Designing a nanobody against a bacterial DNA repair methyltransferase

The target is a bacterial methylated-DNA--protein-cysteine methyltransferase, an enzyme that repairs alkylated DNA. The site spans its amino terminus, neighbouring strands, and a helix with the loop that follows.

Target sequence: MKNIKGISFLYNKEIGYLEIIEEKDGISEISFLGNIDIETRKNLYNIFNESPLTKKCSQQLEEYFNGKKKEFNIKLDIKGTEFQKQCWKTLTKVPYGETISYSDEAKMIGNDKAVRAVGSANGKNCIPIIIPCHRIISKDGKLGGYSGGEGGNKGIEIKKYLLELEKKFK

Starting nanobody: EVQLVESGGGLVQTGGSLRLSCTASGSPISDMVAGWYRQVPGTQYELVAGILDEGATQYEDSVKGRFTISRDNAKNTLYLQMNSLKPEDTGMYYCAGIAGPGEPVSWGQGTQVTVSS

Structure prediction before any mutation:
């Protein structure tokens, strides 16, 4: 919990609470908490620690969920290996309402044999939605995994919701 | 999986002292944001004292100066030293903590504190 400059919480009726964290250089984490006792969590985190940036991020995410925002304008603090950052940067090039395969992403980073490594990197994405790992699916159209929150199976339901939302408002 | 186990509750007279303990497993207490909650019968849970992973503390106004939260990282244990106890401090005391960003809140089973007049 070192170096946290701000924490905001956003509620979505389909996926529950999101936790939005700012660190040194920008938004560093979005976590899917589900339908939890948010008051206990706020009390433990000393709830007055919202920041201007986490509030701005929360507002953009709310607009996204309402279909009113298709691109984000928010400073990010992205931490990872060189390979992970390359994978995540490539994800941001996938347009709203579109999907590509894991092998397509591997090709876009210049290493078409790194499909499993790309999948692993996407699973470690700490800033889901804004870094749109939900837009990567298997070649056969299956969703694959989504580990941007609690539990693997709940993650798949979140991925499905995000894809359906983007399809609806494209 | 984080587990929290409280101990140290009991019956004490007004003005007395009690030390509650909460032993953690599955995650280091030094990495947690943790605290003590209490529930007086017929009321909602309230945060009594909290400690952040960097060591900053917070207290409910009615316990400031009387209660002290602390931790012993070598024993993986959180403490609540309760001095100058009053009948209004009677309740079930729970340890709760968050092991990191995105992790759920973990709760202990609770320990009863009864302050007799």
């Amino acid at each position: 919990m070192k170096n946290i400059k701000g924490i905001s919480f956003l509620y979505n009726k389909e996926i529950g609470y999101l936790e939005i964290i700012e660190e040194k250089d920008g938004i560093s984490e979005i976590s899917f908490l589900g339908n939890i006792d948010i008051e206990t969590r706020k009390n433990l985190y000393n709830i007055f620690n919202e920041s201007p940036l986490t509030k701005k991020c929360s507002q953009q995410l709310e607009e996204y969920f309402n279909g009113k925002k298709k691109e984000f304008n928010i400073k990010l603090d992205i931490k990872g290996t060189e390979f992970q950052k390359q994978c995540w940067k490539t994800l941001t090039k996938v347009p709203y309402g579109e999907t590509i395969s894991y092998s397509d992403e591997a090709k876009m980073i210049g290493n078409d044999k790194a499909v499993r490594a790309v999948g692993s990197a996407n699973g470690k994405n700490c800033i889901p939605i804004i870094i749109p790992c939900h837009r990567i699916i298997s070649k056969d159209g299956k969703l694959g995994g989504y580990s941007g929150g609690e539990g693997g199976n709940k993650g798949i339901e979140i991925k499905k919701y995000l894809l359906e939302l983007e399809k609806k408002f494209k | 999986e984080v587990q929290l186990v409280e101990s140290g509750g009991g019956l004490v007279q007004t003005g007395g002292s009690l030390r509650l303990s909460c032993t953690a497993s599955g995650s280091p207490i030094s990495d947690m944001v943790a605290g003590w909650y209490r529930q007086v019968p017929g009321t909602q849970y309230e945060l009594v004292a909290g400690i952040l992973d960097e060591g900053a503390t917070q207290y409910e106004d009615s316990v400031k100066g009387r209660f002290t939260i602390s931790r012993d990282n070598a024993k993986n244990t959180l403490y609540l030293q309760m001095n100058s106890l009053k009948p209004e401090d009677t309740g079930m005391y729970y340890c709760a903590g968050i092991a990191g960003p995105g992790e759920p809140v973990s709760w202990g089973q609770g320990t009863q504190v009864t302050v007799s007049s």

All structures and outcomes here are computed predictions, and none comes from an assay. Numbering runs sequentially along each chain, without an antibody scheme.

Initially, binder V33 and I98 rest against target L44 and Y45, while the CDR3 backbone hydrogen-bonds to target E19 and R41. Replacements are always in the binder and carry forward only when a mutant becomes the best design so far.

1. Q: What do I98->F and G100->A do to complex formation? A: It is predicted to be strongly disfavoured. In CDR3, I98 lies against target R41, L44 and Y45, while G100 only grazes the surface. The mutant has no reliable pose. A rigid ring may fit poorly where isoleucine sits, though either replacement could be responsible.

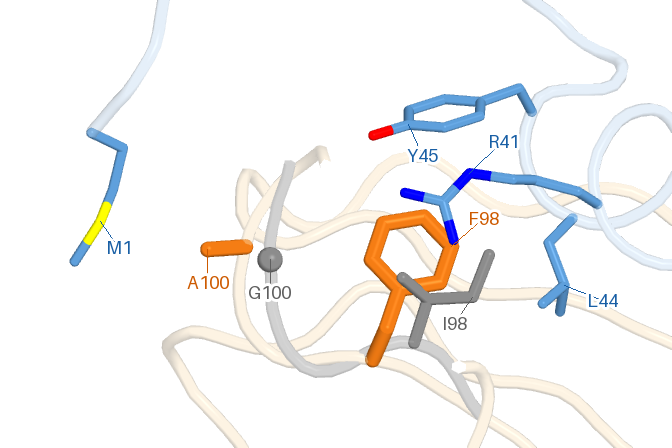
I98->F and G100->A by target M1, R41, L44 and Y45, with old side chains gray, new ones orange and target residues blue. Throughout, dashed lines are the polar contacts of just the one model drawn; the text goes by what most predictions agree on, which may be fewer bonds.

2. Q: Would G50->N with G100->A bind any differently? A: Yes, more strongly, the prediction says. G50 in CDR2 has no lasting contact, whereas asparagine's amide hydrogen-bonds to the target N43 backbone, a plausible source of the gain. A100 remains peripheral. Binder D53 also gains a bond to the target K2 backbone, and I98 reaches target M1. This becomes the best design so far, and its tolerance of A100 casts suspicion on F98 in mutant 1.

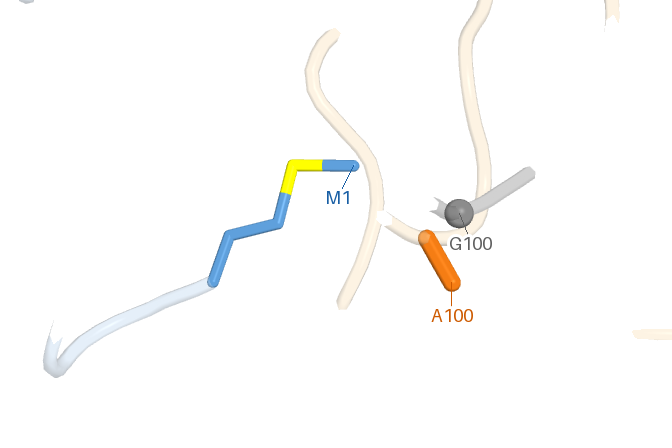
G100->A beside target M1.

3. Q: If L52->E and G102->D were made, would binding suffer? A: Yes, predicted binding suffers badly. L52 in CDR2 leans on target I47, and the backbone of G102 in CDR3 bonds to target E19. No dependable pose remains. Charge beside a greasy isoleucine could be costly, as could an acid beside another acid.

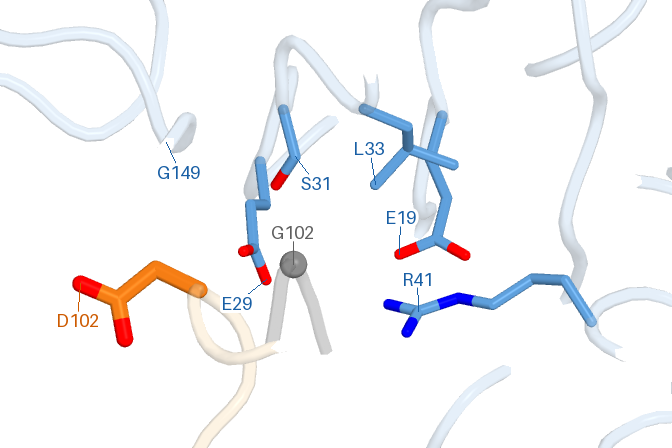
G102->D among target E19, E29, S31, L33 and R41.

4. Q: With D31->N and V33->R, is binding stronger or weaker? A: Much weaker, as modelled. In CDR1, D31 brushes target M1, while V33 nestles against target M1, L44 and Y45. The mutant's placement is uncertain. Long, charged arginine seems the likelier misfit on this nonpolar patch.

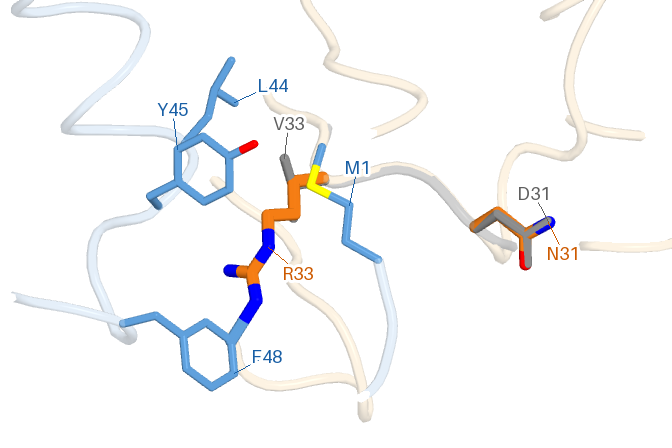
D31->N and V33->R near target M1, L44, Y45 and F48.

5. Q: How do V33->I and L52->F affect complex formation? A: It is predicted to be about unaffected. I33 keeps valine's partners and adds target F48, while F52 still meets target I47. Binder N50 gains contact with target L44, but V105 loses target R41. Slightly larger hydrophobic groups seem acceptable here, without net benefit, so neither is kept.

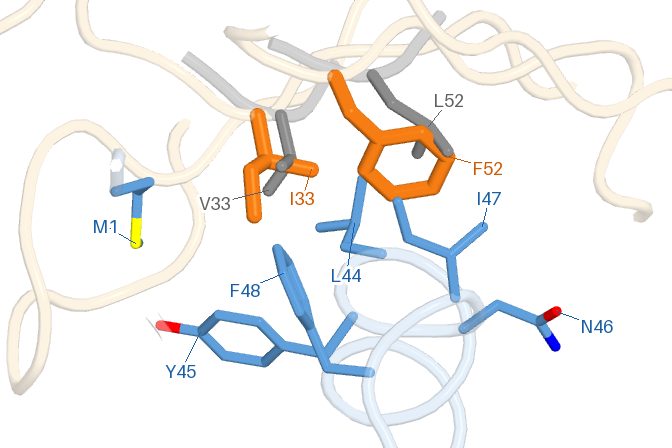
V33->I and L52->F with target M1, L44, Y45, I47 and F48.

6. Q: Would L52->F with I98->N change binding? A: Yes, it is expected to be far weaker, and no convincing pose emerges. Since F52 is tolerated in mutant 5, N98 is the main suspect. A polar amide would poorly replace isoleucine's hydrophobic contact with target M1, L44 and Y45.

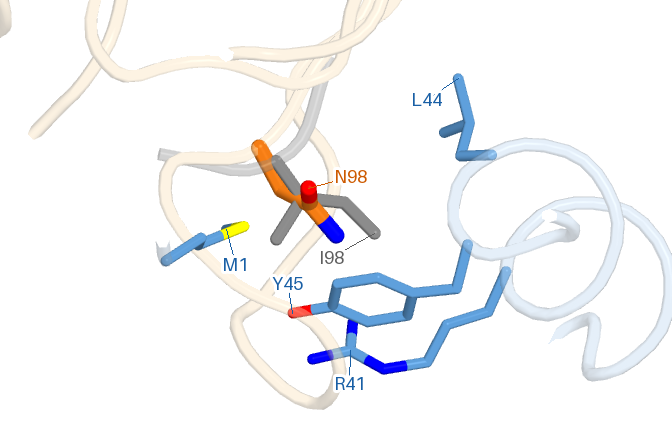
I98->N, laid onto the earlier pose, by target M1, R41, L44 and Y45.

7. Q: Would binding suffer with G97->F and G102->T? A: Yes, severely, by prediction. G97 in CDR3 skims target L44, and G102 supplies the backbone bond to target E19. The mutant finds no settled position. Glycine permits tight turns and close approaches, which either added side chain might prevent.

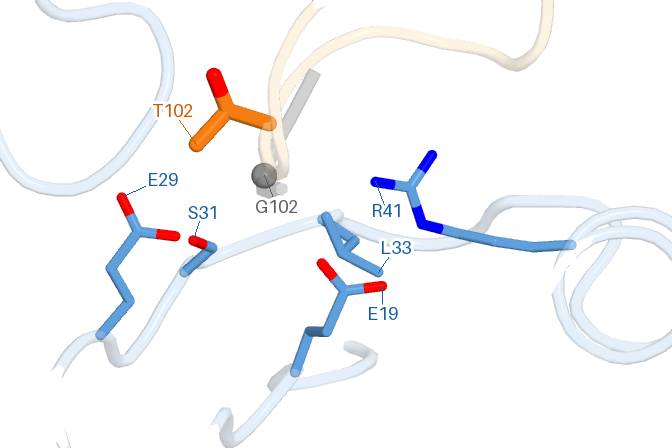
G102->T near target E19, E29, S31, L33 and R41.

8. Q: Do I98->V and A100->G make binding stronger or weaker? A: Far weaker, in the computation, with no trustworthy pose. Valine is a carbon short of isoleucine and may underfill the space among target M1, R41, L44 and Y45. Restoring glycine at the marginal position 100 could also loosen CDR3, and the effects cannot be separated.

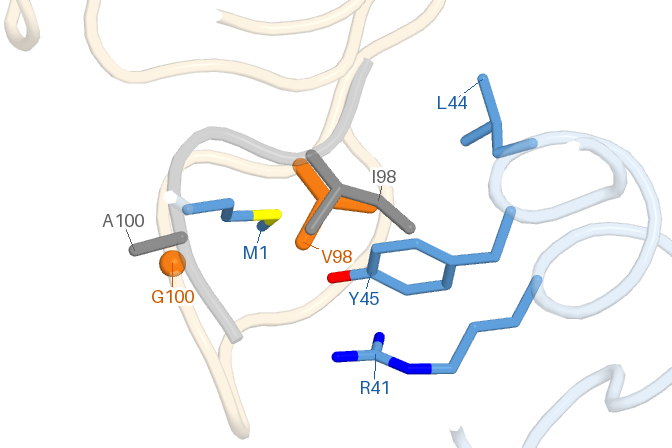
I98->V and A100->G beside target M1, R41, L44 and Y45.

9. Q: What happens to complex formation with G97->R and G102->S? A: It is predicted to be heavily disfavoured, leaving no clear pose. The glycines by target L44 and E19 again acquire side chains. Serine may already be too much at 102, but bulky arginine at 97 could explain the result alone.

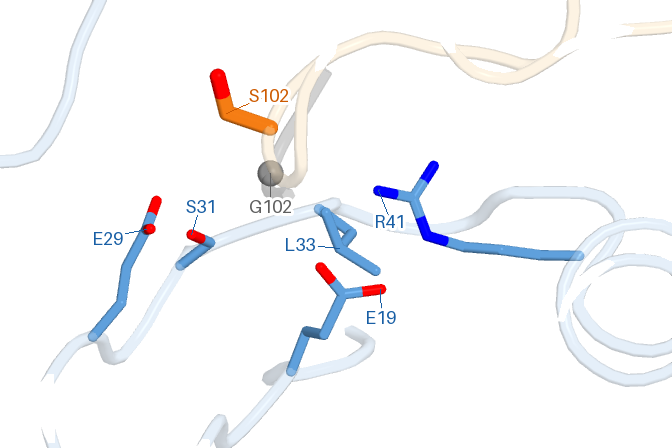
G102->S facing target E19, E29, S31, L33 and R41.

10. Q: Would A34->L with L52->E bind differently? A: Yes, far more weakly in the model, with no credible placement. A34 in CDR1 scarcely reaches target L44, whereas L52 covers target I47. Glutamate at 52 also appears in mutant 3, strengthening the inference that charge is unwelcome there.

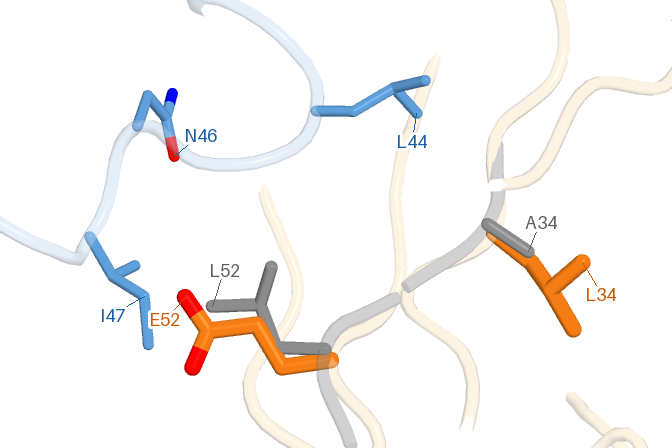
A34->L and L52->E, laid onto the earlier pose, by target L44, N46 and I47.

11. Q: If V33->M and I98->M were made, would binding suffer? A: Yes, a large loss is predicted, and the pose becomes unreliable. Both original residues press on target M1, L44 and Y45. Methionine is hydrophobic too, but flexible and unbranched, so shape may matter as well as greasiness.

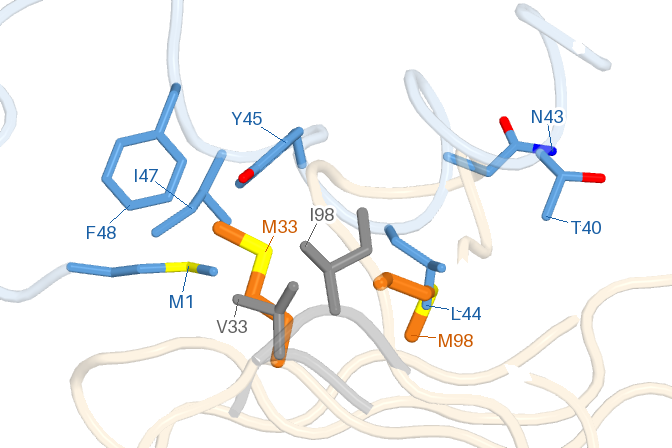
V33->M and I98->M, laid onto the earlier pose, near target M1, L44, Y45 and F48.

12. Q: Stronger or weaker with L52->I and I98->E? A: Much weaker, as predicted, with no firm pose. Isoleucine preserves the nonpolar character facing target I47. Glutamate seems the harsher change: although target R41 is nearby, the charge would also lie against target L44 and Y45.

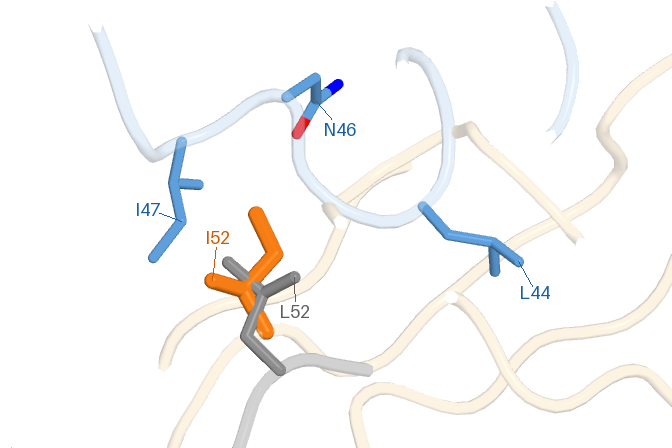
L52->I, laid onto the earlier pose, beside target L44, N46 and I47.

13. Q: How does complex formation respond to P101->A and G102->Y? A: It is predicted to be sharply disfavoured. P101, at the CDR3 tip, rests on target M1 and I21, next to the G102 bond with target E19. The mutant cannot be placed with confidence. Losing proline's rigidity or adding tyrosine's bulk could distort this turn.

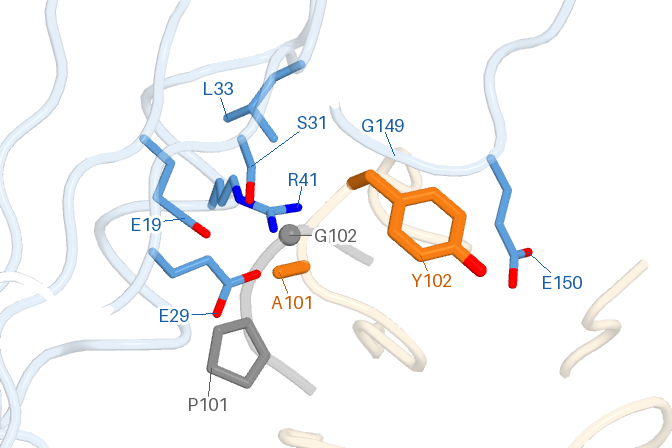
P101->A and G102->Y near target E19, E29, L33, R41 and E150.

14. Q: Would A34->F with A99->S alter binding? A: Yes, it is predicted to be stronger. Before and after, position 34 only skirts target L44, and position 99 in CDR3 only skirts target M1. Elsewhere, binder D31 gains a backbone bond with target M1, binder L47 meets target N43, and N50 meets target I47. Binder V33 loses target L44, and D53 loses its M1 packing and K2 bond. The benefit may be indirect, through loop adjustment. This is now the best design so far.

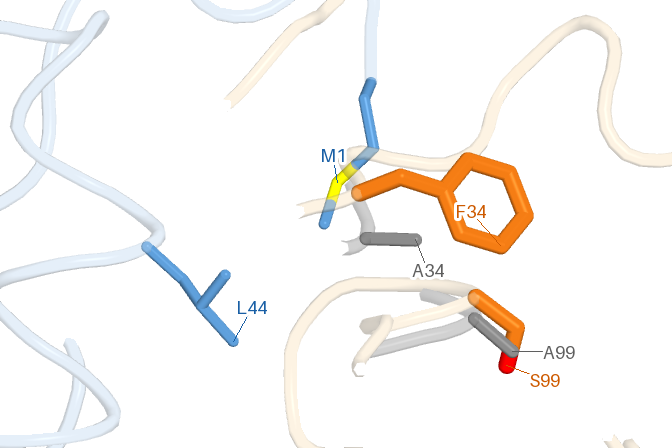
A34->F and A99->S with target M1 and L44.

15. Q: Would binding suffer with F34->S and T57->F? A: No, predicted binding actually improves. S34 stays marginal to target L44, and F57 in CDR2 lightly touches target I47, where threonine has no steady contact. Binder D31 loses its bond to target M1, and Q58 loses a bond to target N46 and contact with target I47. These contacts do not explain the gain. Both replacements are kept.

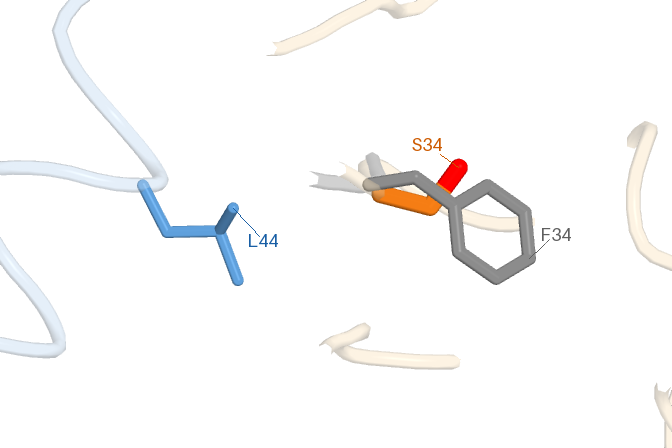
F34->S next to target L44.

Mutant 15 is the overall best, predicted to bind far better than the start. It carries A34->S, G50->N, T57->F, A99->S and G100->A.

Final nanobody: EVQLVESGGGLVQTGGSLRLSCTASGSPISDMVSGWYRQVPGTQYELVANILDEGAFQYEDSVKGRFTISRDNAKNTLYLQMNSLKPEDTGMYYCAGISAPGEPVSWGQGTQVTVSS

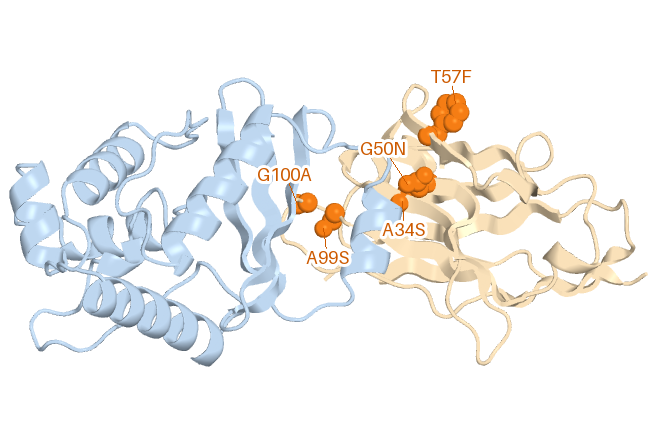
The final complex, with the target pale blue, the binder pale orange and side chains that differ from the start as orange spheres.

The predictions favour compact hydrophobic cover for target L44, Y45 and the stalk of R41, supplied by binder I98 with help from V33, Y37 and V105. Isoleucine appears best at 98, and valine or isoleucine suits 33. Position 52 favours leucine or phenylalanine against target I47, and the final L52 also reaches target M1, K2 and F48.

Around this core, the models favour neutral hydrogen-bonding side chains: binder N50 bonds to target N46 and the L44 backbone, and Q58 to the N46 backbone. They also favour keeping P101 against target M1 and I21, and the backbone bonds from G102 to target E19 and from E103 to target R41. Position 34 accepts very different sizes.

The predictions argue against charge at 33, 52 or 98, reshaping I98, and adding side chains at G97 or G102. Because replacements come in pairs, each of these warnings remains an inference.